The surface this antibody covers is mostly helical, with nonpolar side chains set among charged ones, many of them acidic. It belongs to an HPr-rel-A system PqqD family peptide chaperone from a Planctomycetota bacterium, possibly one domain of that protein.

Target sequence: MQSLKKRSDLLVEEIEDEVVIYDPRTHRVHHLNPMASIIWELFDVSVSPQEIVKEIVEALKTDSSTVEKDVQETLKHLQERGLLE

Starting antibody Fv: VH: EVQLVESGGGLVQPGGSLRLSCAASGFIIGGGWVHWVRQAPGKGLEWIGEISTILRIINVHEKFKDRFTISVDKAKNSAYLQMNSLRAEDTAVYYCTRSAYGPGKPGNMDVWGQGTLVTVSS VL: DIQLTQSPSSLSASVGDRVTITCRASESVIFDDTNFLQWYQQKPGKAPKLLIYAADKLQSGVPSRFSGSGSGTDFTLTISSLQPEDFATYYCQQYNIGSTFGQGTKLEIK

Modelled complex:
Amino acid sequence: MQSLKKRSDLLVEEIEDEVVIYDPRTHRVHHLNPMASIIWELFDVSVSPQEIVKEIVEALKTDSSTVEKDVQETLKHLQERGLLE
Amino acid sequence: EVQLVESGGGLVQPGGSLRLSCAASGFIIGGGWVHWVRQAPGKGLEWIGEISTILRIINVHEKFKDRFTISVDKAKNSAYLQMNSLRAEDTAVYYCTRSAYGPGKPGNMDVWGQGTLVTVSS
Amino acid sequence: DIQLTQSPSSLSASVGDRVTITCRASESVIFDDTNFLQWYQQKPGKAPKLLIYAADKLQSGVPSRFSGSGSGTDFTLTISSLQPEDFATYYCQQYNIGSTFGQGTKLEIK
């Protein structure tokens, strides 16, 4: 994973507590599930991928290995959709 | 300047309801946790609850869970505390405060409003 | 709930004194190697002001005469040389399981 940064040219809205992204390069709409929406929005507050795991673990007081797996899968998915640079 | 301002306090009869507002300026309210904390006259601080719009988490202390609810309106850059079934012991100054996201920031409330007084009396 | 007990409940001291205030938690406030414990100062009619976070880290803009120490269940706030503006009530706060505040320590001029 070579890029860990949101693209600045995306149009982003929140609909019913989930993030919806319009990509003007591809004319596609991406609807992020709840976990992906959380991760997406944490980028807005300058939280790195390592910090995202820690933030979620501290907030939920939960197992870090499970959160790490979920975060990595979500980041991979976001990258595959071309939403990260 | 980063600022939180509470409003909506006042005199209310037992059994009544009030909605407190917490308006943020100089930062986006959803960019951190918002907490509500109260202080009865001459007493210590008591945490009521919190909300994170990013993490989609609302925690209200078990003592208040059946009567108080917390919400955020991102468009108005404001948080709210809805208080129902008020009792005399709910008389207090009510503060909103925030804590930022980030590593090593363990719920440290670094911005506080001035407080708004709620008086529950017949 | 994690109960926080501060000692003493009040004390009198003179300008220039070294002051220590303790906070004891009923169970550990450590999560993920971080102490979820803060210290606040409150003056009459004012909102609390954050002094120390994560047990021992000084908040920006807070004078270096304030320091925190301790881990797990036992914590100390130290004021190394008391100034006139330091007469106030001090609270510890935990955020490991929900949040609770200690009952406060009132620091008065002697």

Numbering is sequential along each chain. Antibody residues are marked heavy or light, and all others are the target's. Every structure and outcome here is a model's prediction, with no laboratory measurement behind it. Each variant is compared with the template, the best design so far.

Is heavy Ile57→Asp + heavy Pro103→Gln predicted to enhance affinity, reduce it or be neutral?

Result: Affinity-reducing. In CDR-H2, heavy Ile57 rests against Leu60, a nonpolar contact that aspartate loses. In CDR-H3, heavy Pro103 lies against Glu51 and Lys54, whereas glutamine only grazes Glu51. Either loss could be responsible.

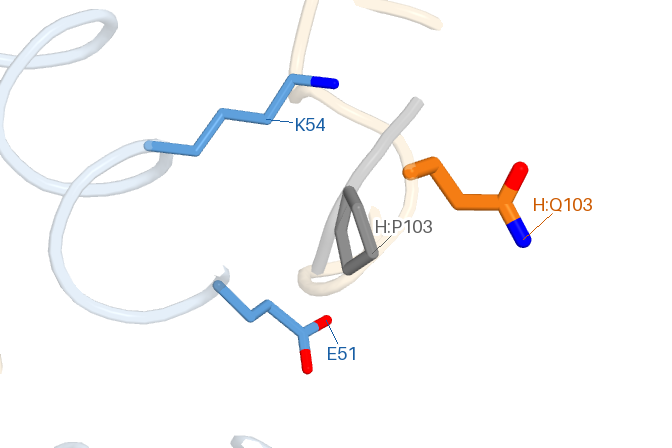
Heavy Pro103→Gln beside Glu51 and Lys54, with the old side chain gray, the new one orange and target residues blue. Throughout, dashed lines are the polar contacts of just the one model drawn; the text goes by what most predictions agree on, which may be fewer bonds.

Might the light Phe31→Tyr variant be expected to bind more poorly?

Result: Yes, much poorer binding is expected. Light Phe31, in CDR-L1, lies across Val57, Glu58 and Lys61. Tyrosine adds only a hydroxyl, yet the model cannot place this variant reliably, so no new contacts explain the drop.

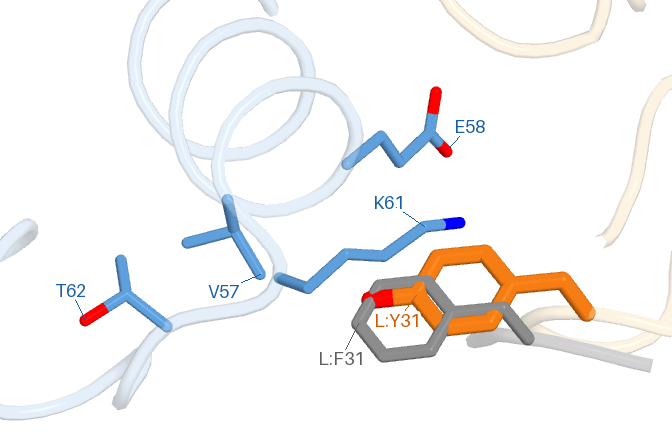
Light Phe31→Tyr near Val57, Glu58, Lys61 and Thr62.

If heavy Tyr101→Leu + heavy Gly102→Tyr were the only differences from the template, would predicted binding stay the same?

Result: No, it would decrease. Heavy Tyr101 spans Val45 and Glu55, but the smaller leucine reaches only Glu55. Heavy position 102 keeps its backbone hydrogen bond to Glu55. The shorter reach may matter, though the two effects cannot be separated.

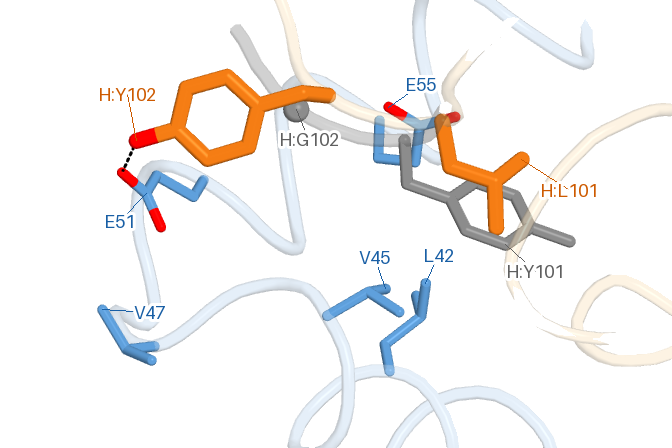
Heavy Tyr101→Leu + heavy Gly102→Tyr near Val45 and Glu55.

Which category is predicted for heavy Ile54→Met: affinity-enhancing, affinity-reducing or affinity-neutral?

Result: Strongly affinity-reducing. Heavy Ile54, in CDR-H2, nestles against Glu41, Leu42 and Val45. With methionine, no dependable complex emerges. A long, flexible chain may fit here less well than branched isoleucine.

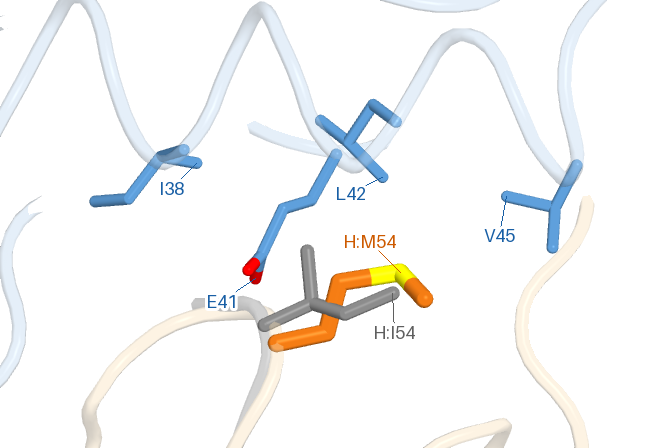
Heavy Ile54→Met beside Ile38, Glu41, Leu42 and Val45.

Might heavy Gly31→Arg + heavy Thr53→Leu be expected to weaken binding?

Result: No; it should bind better, and this variant becomes the template. In CDR-H1, heavy Gly31 only brushes Val45, while arginine lies against Asp44 and Val45 and forms a salt bridge with Asp44. Heavy position 53 remains marginal to Glu41, and heavy Gly104 gains a backbone hydrogen bond to Glu58. Charge pairing is a plausible explanation, but neither change is tested alone.

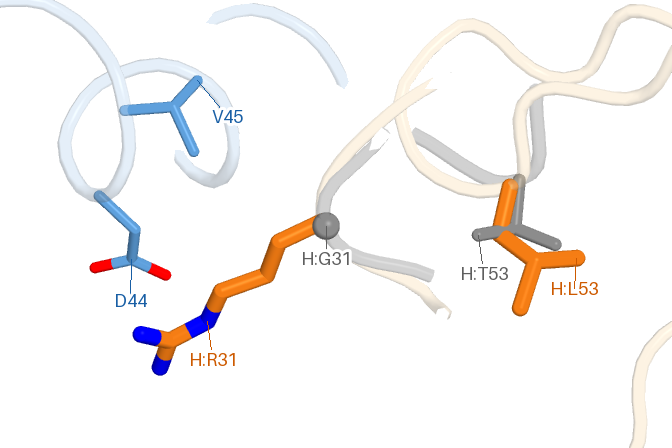
Heavy Gly31→Arg + heavy Thr53→Leu, shown with Asp44 and Val45.

With light Phe36→Tyr as the only difference, would predicted binding stay the same?

Result: No, it would fall sharply. Either ring at this CDR-L1 position meets Glu58. However, heavy Pro103 loses Lys54 and heavy Gly104 loses its bond to Glu58, suggesting that the hydroxyl disturbs neighboring CDR-H3.

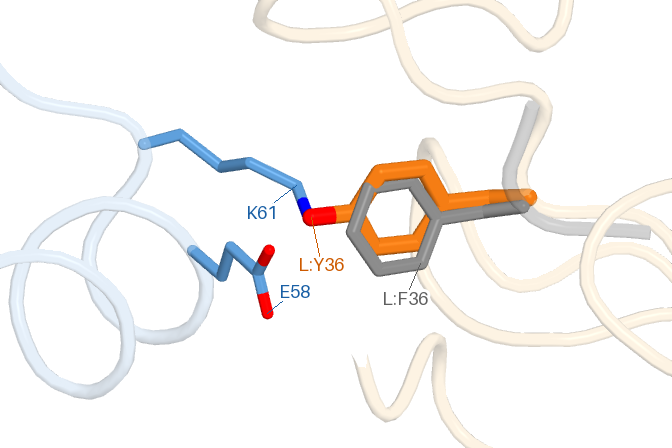
Light Phe36→Tyr beside Glu58 and Lys61.

Is heavy Leu55→Tyr predicted to enhance affinity, reduce it or be neutral?

Result: Affinity-enhancing, giving a new template. In CDR-H2, leucine only skims Ile38, Leu42, Ile56 and Ala59. Tyrosine settles against Ile38, Glu55, Ile56, Ala59 and Leu60 and hydrogen-bonds to Glu55, apparently filling an underused nonpolar patch.

Its neighbors adjust: heavy Ile54 trades Val45 for Ile38, heavy Arg56 leaves Ile38, and heavy Ile57 leaves Leu60. Light Asp32 gains a backbone hydrogen bond to Lys54, and light Thr34 a hydrogen bond to Glu58.

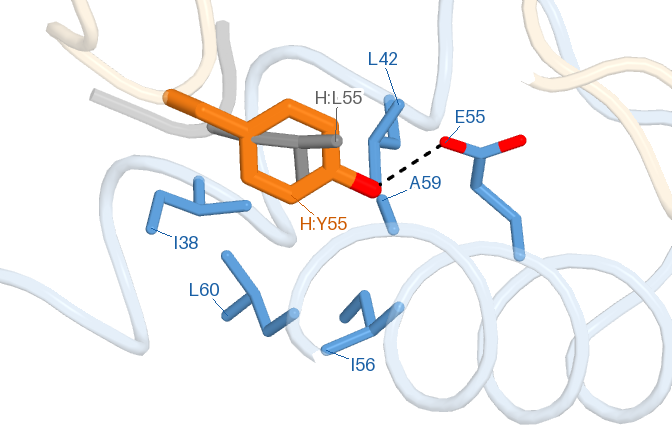
Heavy Leu55→Tyr among Ile38, Leu42, Glu55, Ile56, Ala59 and Leu60.

Might heavy Gly102→Tyr alone be expected to bind more poorly?

Result: Yes, far poorer binding is expected. The backbone bond to Glu55 survives, but light Asp32 loses both its hydrogen bond and its salt bridge to Lys54. Contacts gained by heavy Pro103 with Glu55 and light Phe36 with Lys61 do not compensate. The loop may need glycine's small size or flexibility.

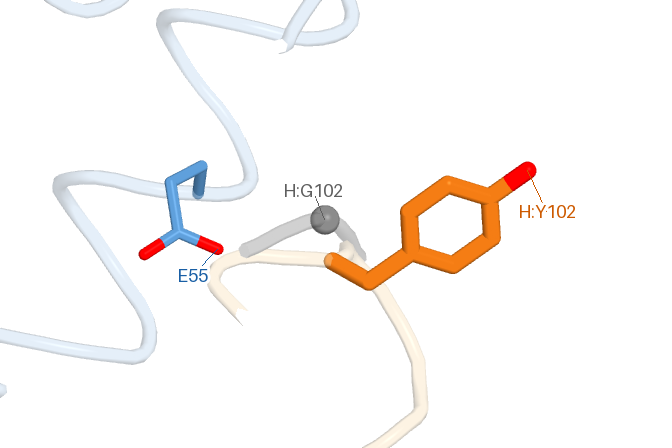
Heavy Gly102→Tyr beside Glu55.

If the template carried heavy Tyr101→Asn + heavy Pro103→Lys, would predicted binding stay the same?

Result: No, it would decrease greatly. Heavy Tyr101 now covers Leu42, Val45 and Glu55, while asparagine merely grazes the last two. Lysine replaces proline's contacts with a salt bridge to Glu51, and heavy Ile54, heavy Tyr55 and light Asp32 each lose a contact. The new charge pair apparently cannot offset the lost packing.

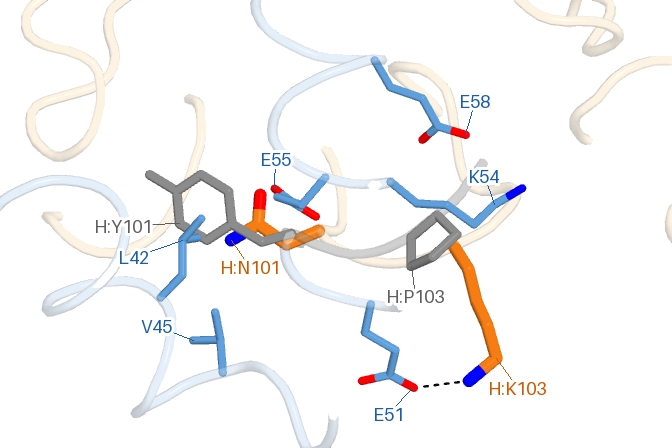
Heavy Tyr101→Asn + heavy Pro103→Lys near Leu42, Val45, Glu51, Lys54 and Glu55.

Which affinity category is predicted for heavy Tyr55→Leu + light Ile30→Tyr?

Result: Affinity-reducing. Leucine gives up tyrosine's close packing and its hydrogen bond to Glu55. Light position 30, in CDR-L1, has no lasting target contact with either residue. The reversal at heavy position 55 is the likelier cause, since the opposite change helps on its own.

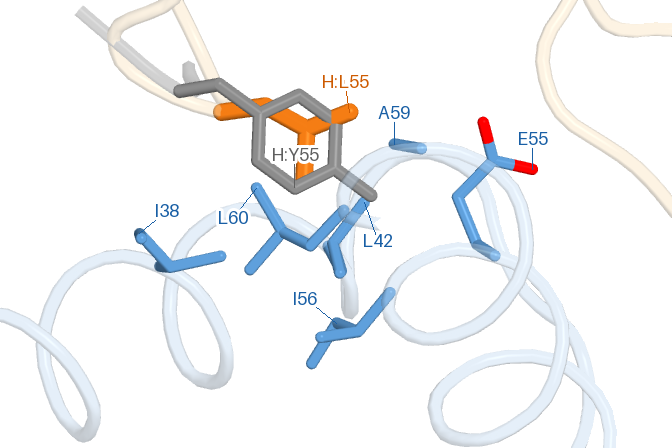
Heavy Tyr55→Leu among Ile38, Leu42, Glu55, Ile56, Ala59 and Leu60.

Might light Asn96→Gln be expected to weaken binding?

Result: No; binding should be similar, and the template stays. Both amides at this CDR-L3 position only brush Lys61, so the extra length seems to matter little.

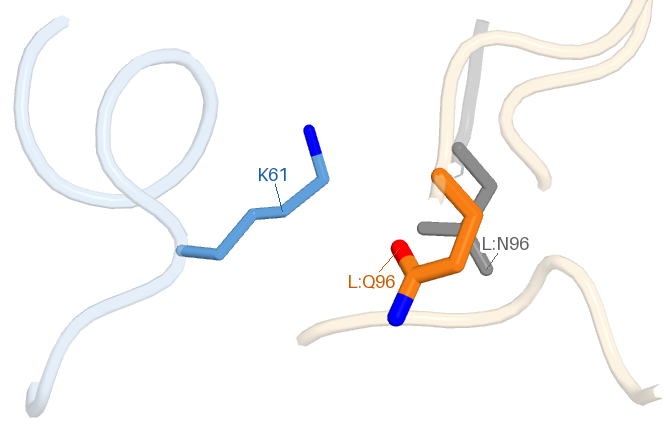
Light Asn96→Gln near Lys61.

With heavy Ile54→Val + light Phe31→Tyr as the only differences, would predicted binding stay the same?

Result: No, it would decrease. Valine keeps isoleucine's partners, Ile38, Glu41 and Leu42. Tyrosine keeps Val57 and Lys61 and adds hydrogen bonds to the backbone of Lys61 and Thr62. These contacts do not explain the decline, though valine may fill its space less completely.

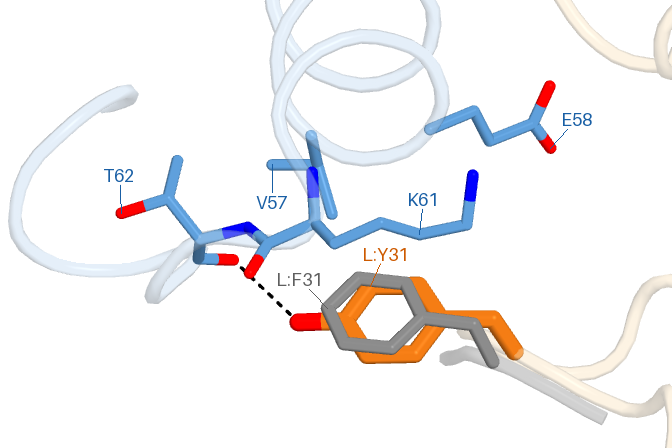
Light Phe31→Tyr beside Val57, Glu58, Lys61 and Thr62.

Is heavy Arg56→Thr + heavy Pro103→Leu predicted to enhance affinity, reduce it or be neutral?

Result: Strongly affinity-reducing. Heavy Arg56, in CDR-H2, forms salt bridges with Glu14 and Glu41 and hydrogen-bonds to the Asp17 backbone. Threonine lacks that charge and reach, while leucine removes proline's rigid ring beside Glu51 and Lys54. The variant's placement is too uncertain to apportion blame.

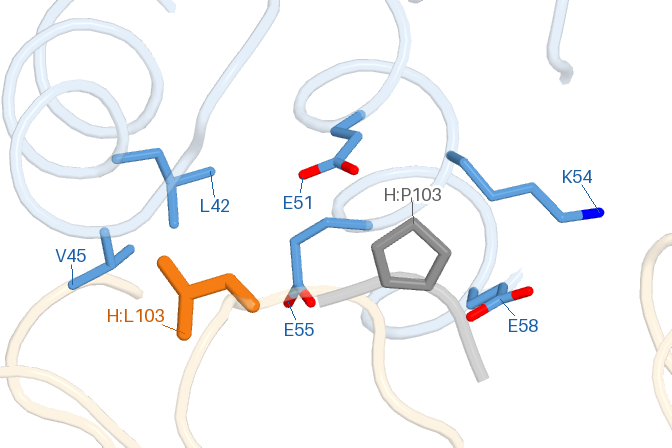
Heavy Pro103→Leu, laid onto the template's pose, near Glu51, Lys54 and Glu55.

Might heavy Gly32→Ala + heavy Met109→Phe be expected to bind more poorly?

Result: No; it should bind better, and both changes enter the template. Neither position, in CDR-H1 and CDR-H3 respectively, holds a target contact before or after. Elsewhere, heavy Pro103 gains Glu55 and light Phe31 gains Glu58, although light Asp32 also nears the like-charged Glu58. Better internal support for the loops is a possible explanation.

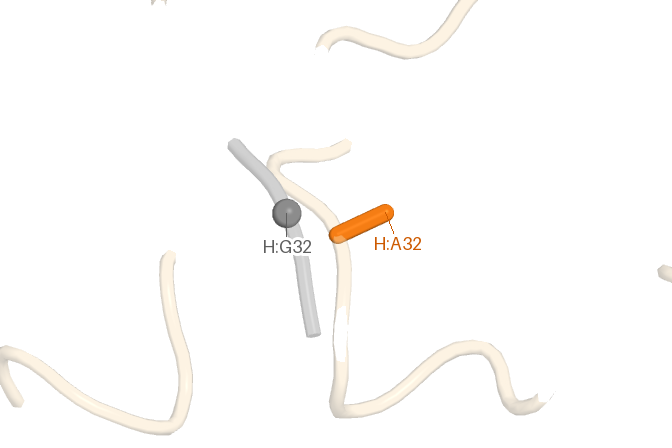
Heavy Gly32→Ala, with no target residue close enough to draw.

If heavy Arg56→Leu were the only difference, would predicted binding stay the same?

Result: No, it would drop steeply. Leucine still touches Asp17, but the bond to its backbone and the salt bridges to Glu14 and Glu41 disappear. Heavy Lys74, in the framework, picks up Glu14 without rescuing the variant. This single change suggests that the acidic cluster needs arginine's long, positive side chain.

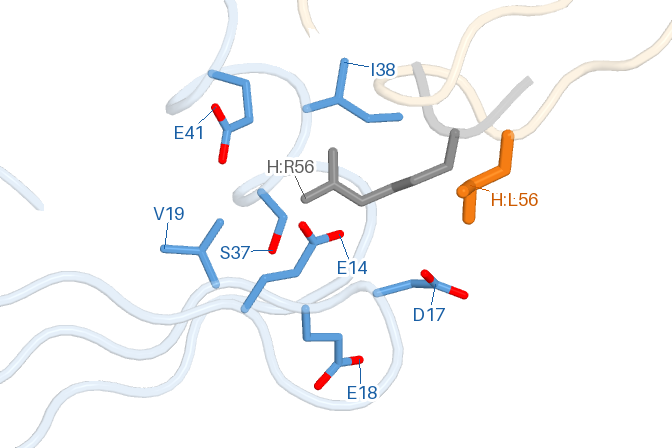
Heavy Arg56→Leu near Glu14, Asp17 and Glu41.

Which affinity category is predicted for heavy Gly102→Asn + light Phe31→Asn?

Result: Strongly affinity-reducing. Heavy position 102 again keeps its backbone bond to Glu55, and light Asp32 again loses its salt bridge to Lys54. Asparagine at light position 31 retains Lys61 but drops Val57 and Glu58. Losing either the glycine or the ring could contribute.

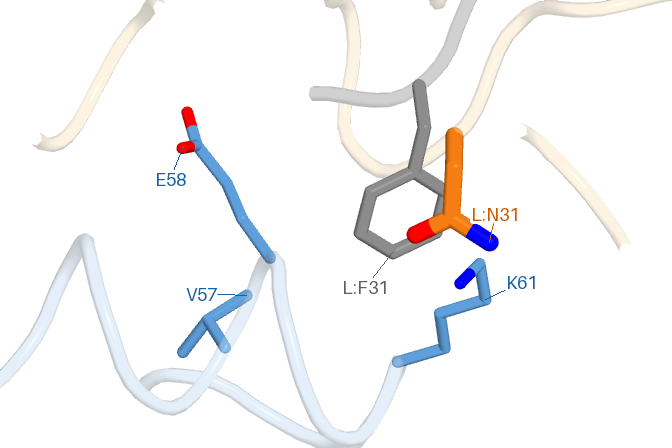
Light Phe31→Asn beside Val57, Glu58 and Lys61.

Might light Phe31→Tyr be expected to weaken binding in the current template?

Result: No; binding should be similar, so phenylalanine stays. Both rings cover Val57, Glu58 and Lys61. The same change fares far worse in the starting design, so tolerance of the hydroxyl seems to depend on the surrounding antibody.

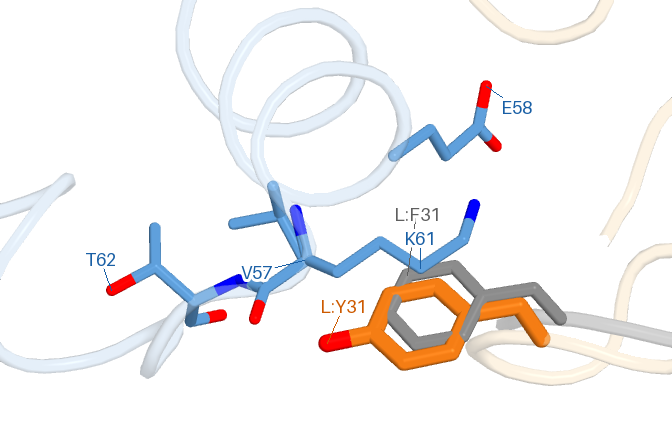
Light Phe31→Tyr alongside Val57, Glu58, Lys61 and Thr62.

The best design carries heavy Gly31→Arg + Gly32→Ala + Thr53→Leu + Leu55→Tyr + Met109→Phe, with the light chain unchanged. It is predicted to bind far better than the start, through a confidently modelled interface.

Final sequence: VH: EVQLVESGGGLVQPGGSLRLSCAASGFIIGRAWVHWVRQAPGKGLEWIGEISLIYRIINVHEKFKDRFTISVDKAKNSAYLQMNSLRAEDTAVYYCTRSAYGPGKPGNFDVWGQGTLVTVSS VL: DIQLTQSPSSLSASVGDRVTITCRASESVIFDDTNFLQWYQQKPGKAPKLLIYAADKLQSGVPSRFSGSGSGTDFTLTISSLQPEDFATYYCQQYNIGSTFGQGTKLEIK

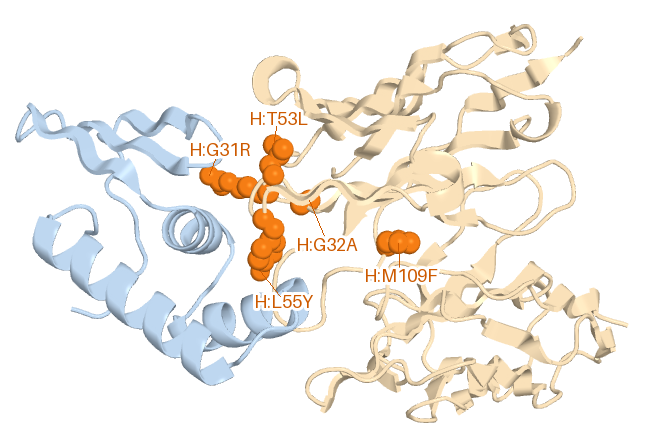
The final complex, with the target pale blue, the antibody pale orange and the changed side chains as orange spheres.

Against this target, the predictions favor close nonpolar packing flanked by positive charge. The patch around Ile38, Leu42, Val45, Ile56, Ala59 and Leu60 suits isoleucine at heavy position 54 and tyrosines at heavy positions 55 and 101. Heavy Arg56 answers Glu14 and Glu41, and heavy Arg31 pairs with Asp44, though its separate benefit is untested.

Along the helix from Glu51 to Leu60, the models favor heavy Gly102 and Pro103, with phenylalanines at light positions 31 and 36. They disfavor side chains at heavy position 102, an uncharged replacement for heavy Arg56, methionine at heavy position 54 and a hydroxyl on light Phe36. An added salt bridge or hydrogen bond does not guarantee a predicted gain, and changes away from the contact surface can still help.